Editing a nanobody against an AraC family transcriptional regulator

Target, from Gammaproteobacteria, possibly a single domain: MQNPVFHELPPLLIAGLREPLDDQSAKTIPLLWKKFAPYLGNIPCQKGRDAYGLCVKSNDSSNGLYYYMAGCEVSEFVDLPKDLSPLIVPAHKYVVFQHTKHISKIRETIDYVFDKWLPESGKQHNPQSIHFFERYTEDYNPETGFGGTEIWLPII

Starting nanobody: QVKLEESGGGSVQAGGSLRLSCAASGHTSSIKAMGWFRQVPGKEREGVARITTNDSFIWYADSVRDRFTISQDNAKNTVYLQMNSLKLEDTAIYYCTLSDRSSYIFDTEDLVWGQGTQVTVSS

The site combines target helices (around Ala26 and from Arg107 to Asp115), strands (Cys55, Tyr66, His131, Phe132) and loops (Leu21 to Asp23, Ser62 to Gly64, His125). Numbering runs sequentially along each chain, with no antibody scheme. Nothing here is measured in a lab: structures and outcomes alike are computed.

Each round edits the template, the best design so far. Target residues are marked as such; all others belong to the nanobody.

Round 1. Is p.Lys32Phe/p.Phe106Met predicted to improve or weaken binding? Result: A large regression. In the template, CDR1 Lys32 rests against target Asp115, and CDR3 Phe106 against target Leu21, Cys55 and Phe132. The variant has no reliable pose. Losing a positive charge beside an acid may matter, as may losing the ring at 106.

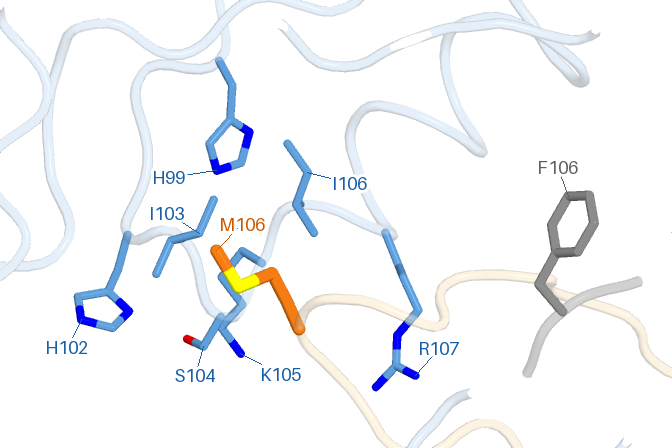
Position 106 in p.Phe106Met, overlaid on the template pose, with the old side chain gray, the new one orange and target residues, including His99, Ile103 and Arg107, blue. Here and below, any dashes link polar atoms that lie close in one sampled model; a bond that most other predictions lack is treated as absent in the text.

Round 2. What impact does p.Phe57Gln/p.Ser102Lys have on predicted binding strength? Result: It falls sharply. CDR2 Phe57 lies against target Tyr66 and His131, while CDR3 Ser102 hydrogen-bonds to target Asp115 through backbone and side chain. No dependable pose remains. Lysine complements the acid's charge but may be too long here.

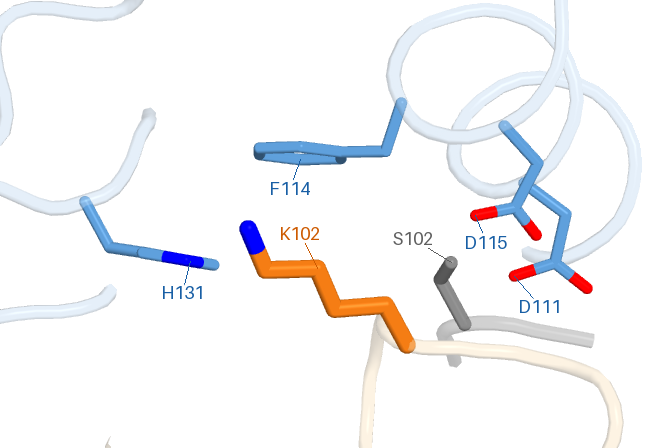
The p.Ser102Lys edit with target Asp111, Phe114, Asp115 and His131.

Round 3. What is the predicted binding consequence of p.Ile58Pro/p.Ser102Gly? Result: Greatly reduced binding. CDR2 Ile58 only grazes target Gly64 and Tyr66, but proline could distort its backbone. Glycine removes the hydroxyl that bonds to target Asp115. With the pose uncertain, either could be responsible.

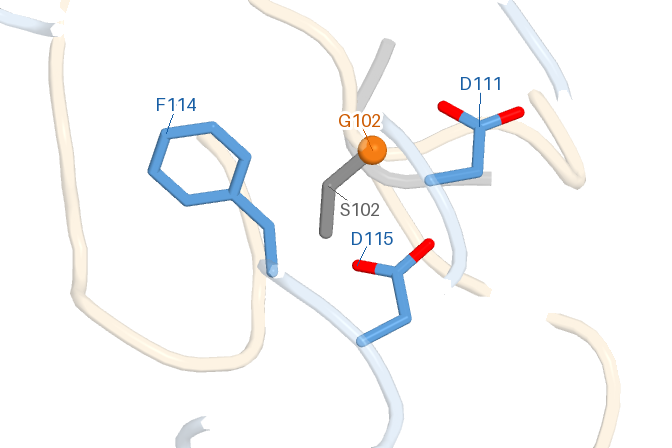
The p.Ser102Gly edit with target Asp111, Phe114 and Asp115.

Round 4. Is p.Lys32Gly/p.Arg50Asp a predicted improvement or regression? Result: A large regression, without a trustworthy pose. Glycine gives up the side chain beside target Asp115, and CDR2 position 50, which brushes target Asp23, turns negative. Both changes plausibly suit these acidic neighbours poorly.

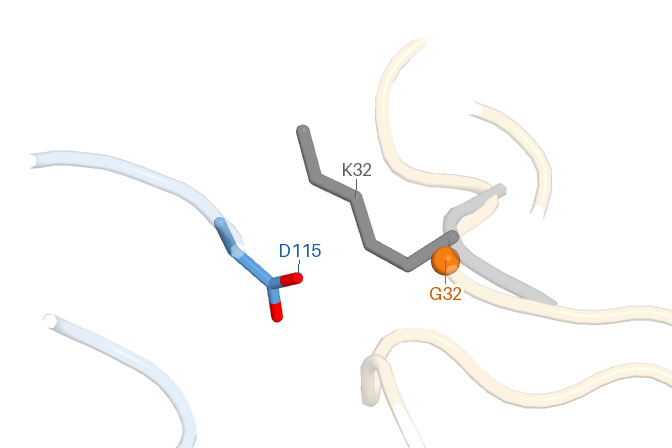
The p.Lys32Gly edit, overlaid on the template pose, with target Asp115.

Round 5. How does p.Phe57Asn/p.Trp59Leu affect modelled binding strength? Result: It decreases. CDR2 Trp59 hydrogen-bonds to the backbone of target Leu21 and leans on target Asp22. Leucine's side chain cannot make that bond, and asparagine removes the ring facing target Tyr66. The variant cannot be placed with confidence.

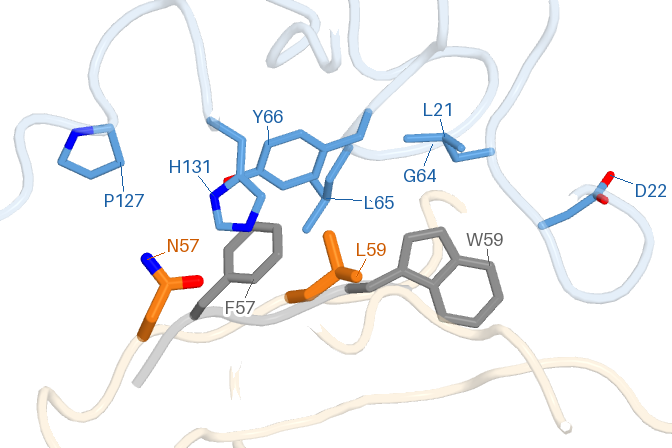
The p.Trp59Leu and p.Phe57Asn edits with target Leu21, Asp22, Tyr66 and His131.

Round 6. What follows for predicted binding from p.Phe57Leu/p.Ser102Thr? Result: Reduced binding, with no reliable pose. Leucine stays hydrophobic and threonine keeps a hydroxyl, yet the pair falls short. Shape may matter: a flat ring against target Tyr66, or an unbranched side chain beside target Asp115.

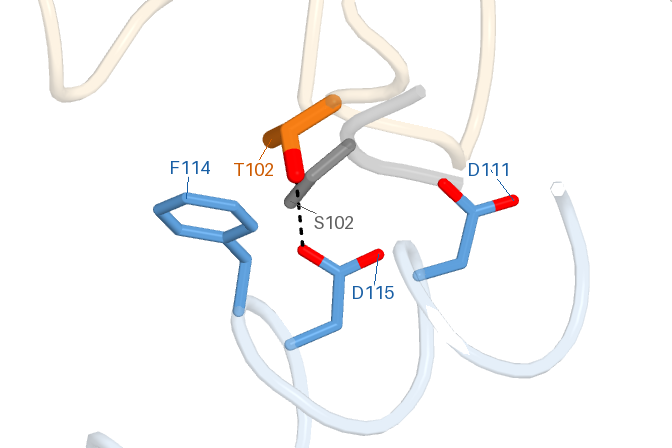
The p.Ser102Thr edit with target Asp111, Phe114 and Asp115.

Round 7. Does p.Trp59Tyr/p.Ser102Lys improve or weaken predicted binding? Result: It weakens it greatly, leaving the pose unresolved. Tyrosine is aromatic, but its hydrogen-bond donor sits differently from tryptophan's and may miss the target Leu21 backbone. The serine facing target Asp115 is also gone.

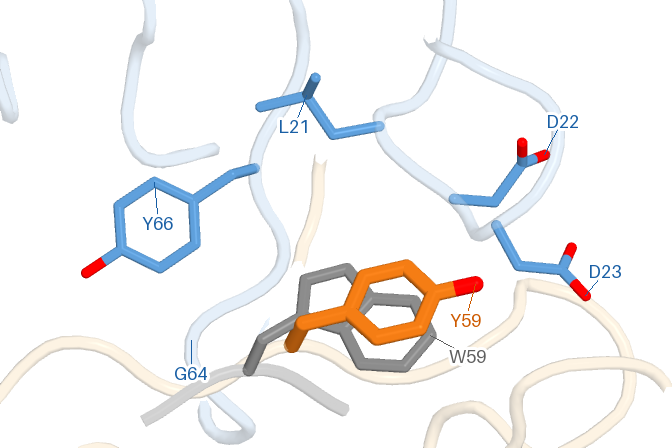
The p.Trp59Tyr edit with target Leu21, Asp22, Asp23, Gly64 and Tyr66.

Round 8. What does p.Ile58Tyr/p.Ser102Lys do to computed binding strength? Result: It drops steeply. Tyrosine adds bulk near target Gly64 and Tyr66, and no dependable pose emerges. Lys102 has now fared badly with three different partners, which casts suspicion on it without isolating it.

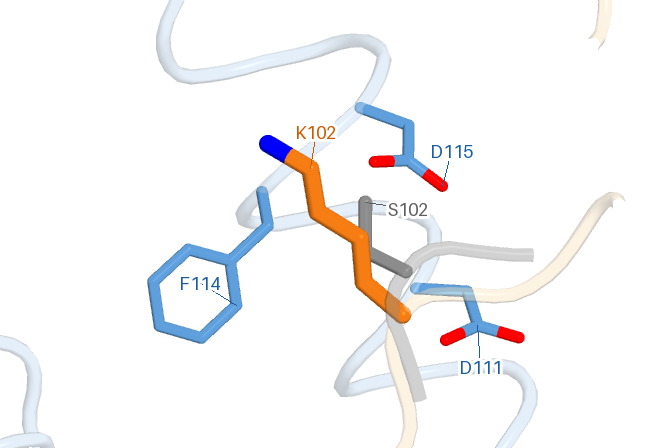
The p.Ser102Lys edit with target Asp111, Phe114 and Asp115.

Round 9. What is the expected binding consequence of p.Lys32Tyr/p.Tyr104Trp? Result: Greatly reduced binding, with an uncertain pose. CDR3 Tyr104 has no steady target contact in this template, although a larger ring could disturb its loop. As in rounds 1 and 4, the lysine beside target Asp115 is lost.

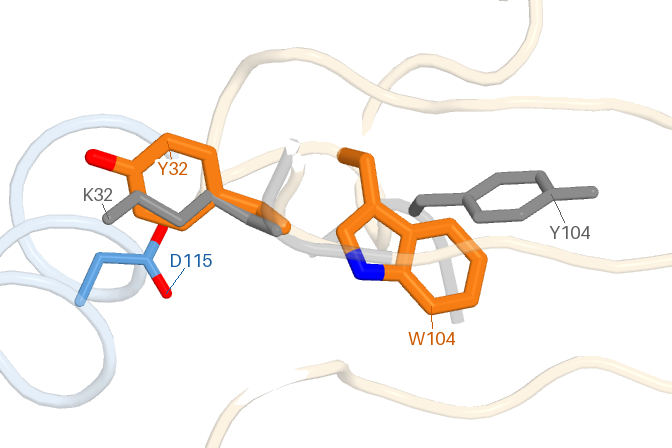
The p.Lys32Tyr and p.Tyr104Trp edits, overlaid on the template pose, with target Asp115.

Round 10. Is p.Asp100Gly/p.Arg101Asn predicted to be an improvement or a regression? Result: Neither; it performs on par, and the template stays. In CDR3, Gly100 skims target Asp115 as aspartate did. Asn101 keeps arginine's contact with target Asp111 and removes a positive charge near target Arg107. Relieving that apparent repulsion brings no net gain here.

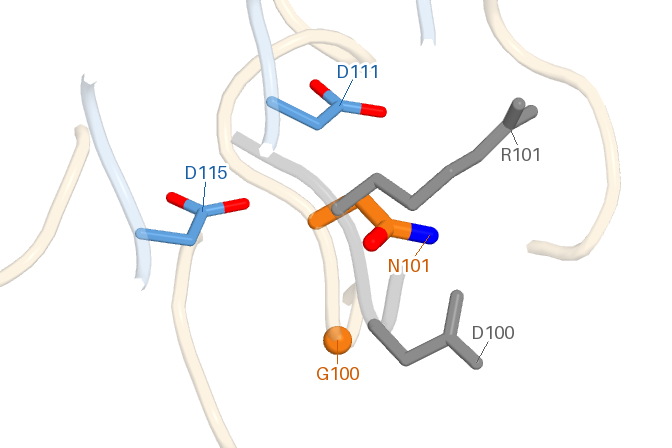
The p.Arg101Asn and p.Asp100Gly edits with target Asp111 and Asp115.

Round 11. What impact does p.Arg50Gln/p.Phe106Ile have on predicted binding strength? Result: It is essentially unaffected, so neither edit is kept. Gln50 loses its faint contact with target Asp23, and Ile106 only brushes target Asp23 and Ala26. The pose shifts, and Tyr104 takes over contact with target Leu21 and Phe132, perhaps compensating for the missing ring.

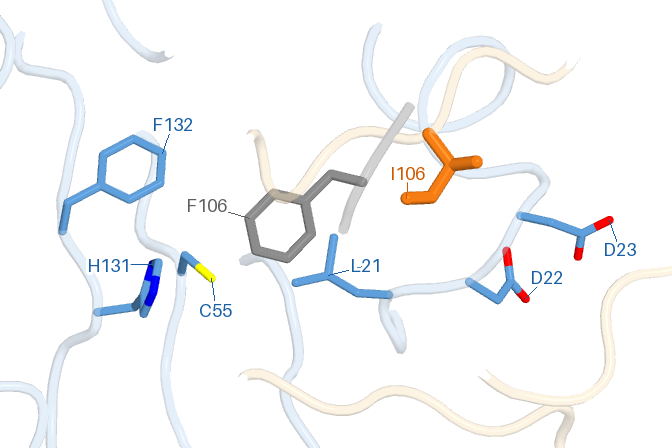
The p.Phe106Ile edit with target Leu21, Asp23, Cys55 and Phe132.

Round 12. What is the modelled binding consequence of p.Asp55Ser/p.Phe106Trp? Result: Enhanced binding; this becomes the template. Trp106 lies against target His131 and Phe132, where phenylalanine met target Leu21, Cys55 and Phe132. The broader ring may suit these aromatic neighbours. CDR2 position 55 has no steady contact either way, but removing its charge could also contribute.

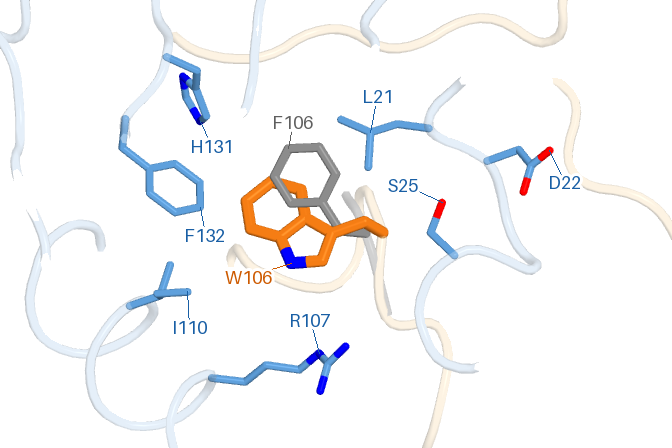
The p.Phe106Trp edit with target Leu21, Arg107, His131 and Phe132.

Round 13. Does p.Phe57His/p.Trp106Val raise or lower predicted binding? Result: It lowers it greatly, with no credible pose. Phe57 now meets target Cys55, Tyr66 and His131, and Trp106 meets target His131 and Phe132. Both replacements are smaller, and histidine is more polar, so together they probably cover this patch poorly.

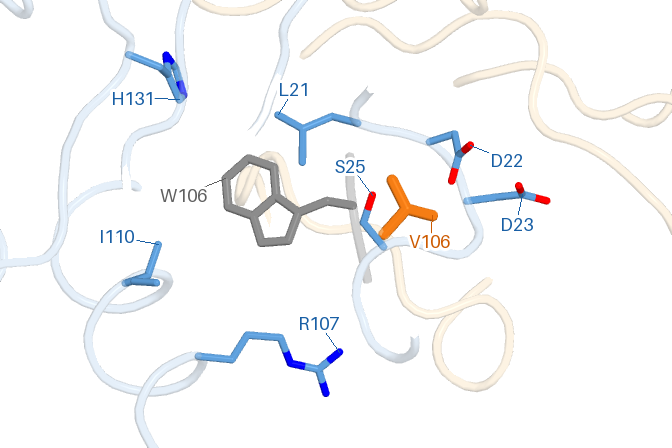
The p.Trp106Val edit with target Leu21, Asp22, Ile110 and His131.

Round 14. How does p.Ser56Asp/p.Ile58Val affect computed binding strength? Result: It increases, and both edits carry forward. CDR2 Ser56 only skirted the target, whereas Asp56 touches and hydrogen-bonds to target His125, a natural partner for a carboxylate. Val58 gains a backbone hydrogen bond to target Tyr66. Elsewhere, framework Arg65 bonds to the target Gly64 backbone and Tyr104 reaches target Leu21, while Asp66 loses its bond to target Ser62.

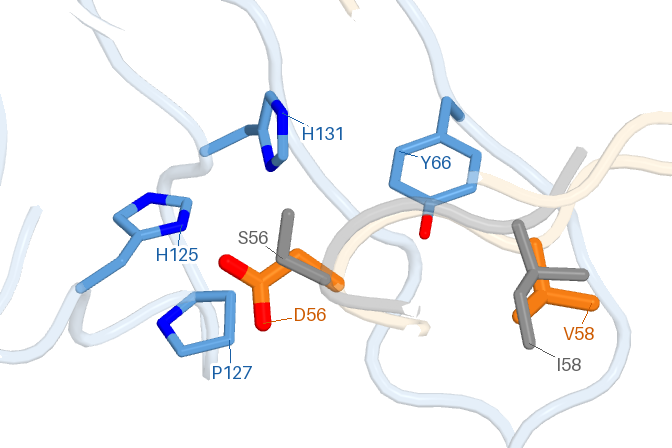
The p.Ser56Asp and p.Ile58Val edits with target Tyr66, His125, Pro127 and His131.

Round 15. What follows for predicted binding from p.Tyr104Trp/p.Asp110Trp? Result: Greatly reduced binding. Tyr104 now nestles among target Leu21, Cys55, Tyr68 and Phe132; tryptophan merely grazes the last of these, suggesting a poor fit. CDR3 Asp110 lay loosely beside target Arg107, while Trp110 finds no steady partner. Backbone bonds from Gly47 to target Asp23 and from Val58 to target Tyr66 also disappear.

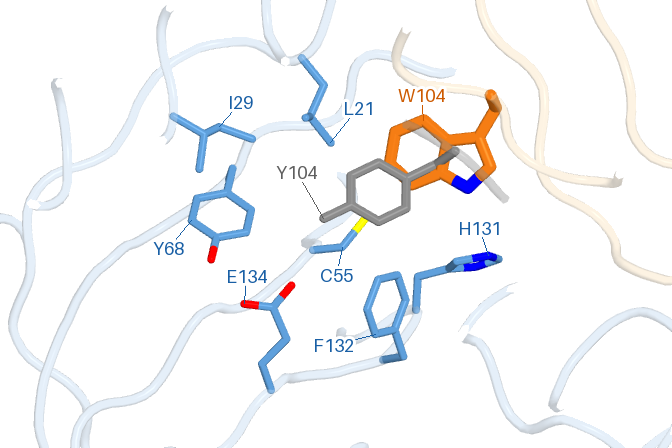
The p.Tyr104Trp edit with target Leu21, Cys55, Tyr68 and Phe132.

Round 16. Is p.Val58Ile/p.Arg101Tyr a predicted improvement or regression? Result: An improvement, and the new template. Tyr101 gives up arginine's salt bridge with target Asp111 but lies against both that residue and target Arg107. A neutral ring may suit this mixed-charge surface. Restoring Ile58 loses the backbone bond to target Tyr66, and Asp107 loses its salt bridge to target Arg107, so the design advances despite shedding polar contacts.

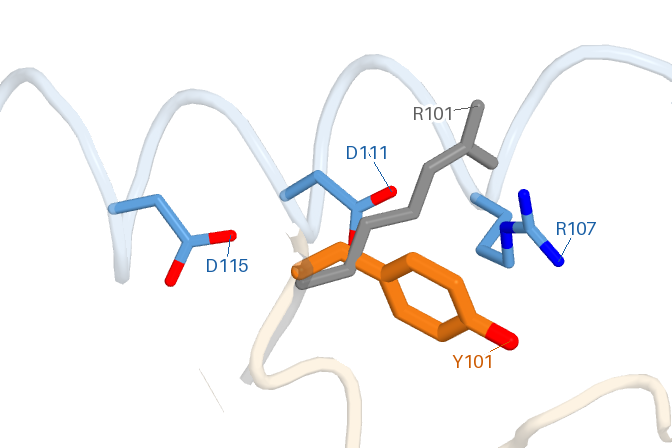
The p.Arg101Tyr edit with target Arg107, Asp111 and Asp115.

Round 17. What does p.Asp56Ser/p.Tyr104Phe do to predicted binding strength? Result: It decreases. Ser56 loses the hydrogen bond to target His125 and only brushes target Phe114 and His131. Phe104 keeps tyrosine's contacts with target Cys55 and Phe132 and adds target Leu21. The lost histidine bond is the likelier cause, though tyrosine's hydroxyl may count too.

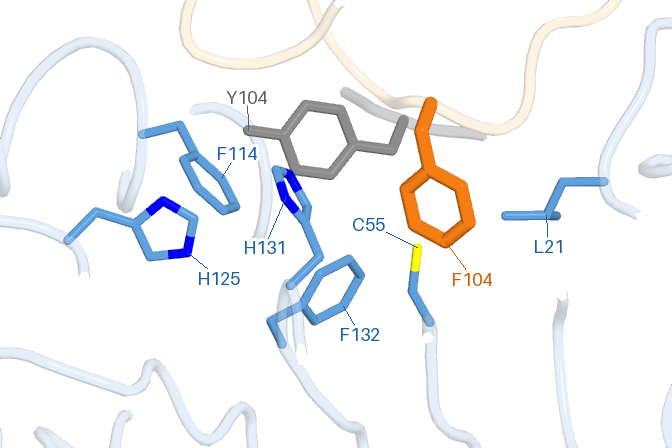
The p.Tyr104Phe edit with target Leu21, Cys55, His131 and Phe132.

Round 18. What is the computed binding consequence of p.Tyr101Asn/p.Trp106Phe? Result: Reduced binding. Asn101 retains target Asp111 but no longer covers target Arg107. Trp106, by now resting against target Asp22 and Asp23, gives way to a phenylalanine that meets target Leu21 and Phe132 and forms a backbone bond with target Ala26. Tyr104 loses its hold on target Cys55 and Phe132, possibly displaced by that ring.

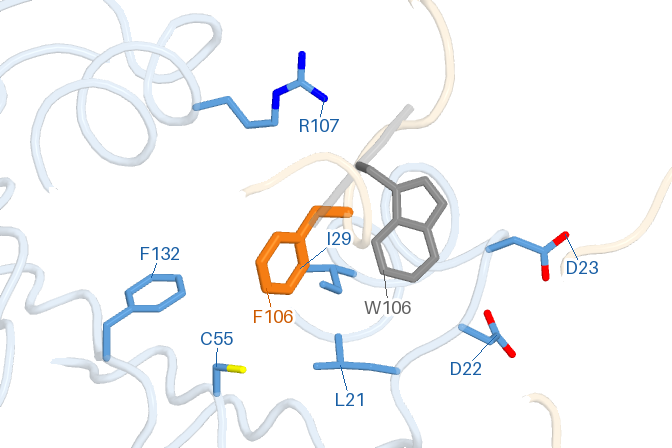
The p.Trp106Phe edit with target Leu21, Asp22, Asp23 and Phe132.

The best design comes from round 16 and carries p.Asp55Ser/p.Ser56Asp/p.Arg101Tyr/p.Phe106Trp. It is predicted to bind far better than the start, with a confidently modelled interface.

Final nanobody: QVKLEESGGGSVQAGGSLRLSCAASGHTSSIKAMGWFRQVPGKEREGVARITTNSDFIWYADSVRDRFTISQDNAKNTVYLQMNSLKLEDTAIYYCTLSDYSSYIWDTEDLVWGQGTQVTVSS

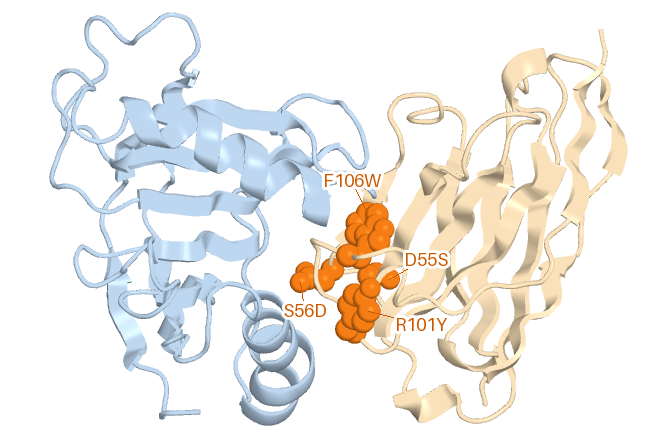
The whole final complex, with the target pale blue, the nanobody pale orange and side chains that differ from the start as orange spheres.

What does this target want? Edits always come in pairs, so preferences at single positions are inferences. The predictions favor aromatic side chains at several places: Phe57 against target Tyr66, Trp59 at target Leu21 and Asp22, Tyr101 across target Arg107 and Asp111, and Tyr104 against target Cys55 and Phe132. Tryptophan is favored at 106, although its partners change between templates and isoleucine is tolerated there in a shifted pose.

Among polar contacts, they favor Lys32 and a small hydroxyl-bearing Ser102 at target Asp115, Asp56 at target His125, and Asp110 forming a salt bridge with target Arg107. Unedited positions also carry the modelled interface: Ile105 meets target Ser25, Ala26 and Ile29, framework Phe37 and Gly47 hold target Asp23, and Tyr60 and Arg65 bond to the backbone around target Gly64.

The predictions argue against replacing Lys32, Phe57, Trp59 or Ser102, even with similar residues where those are tried, and against enlarging Tyr104 to tryptophan.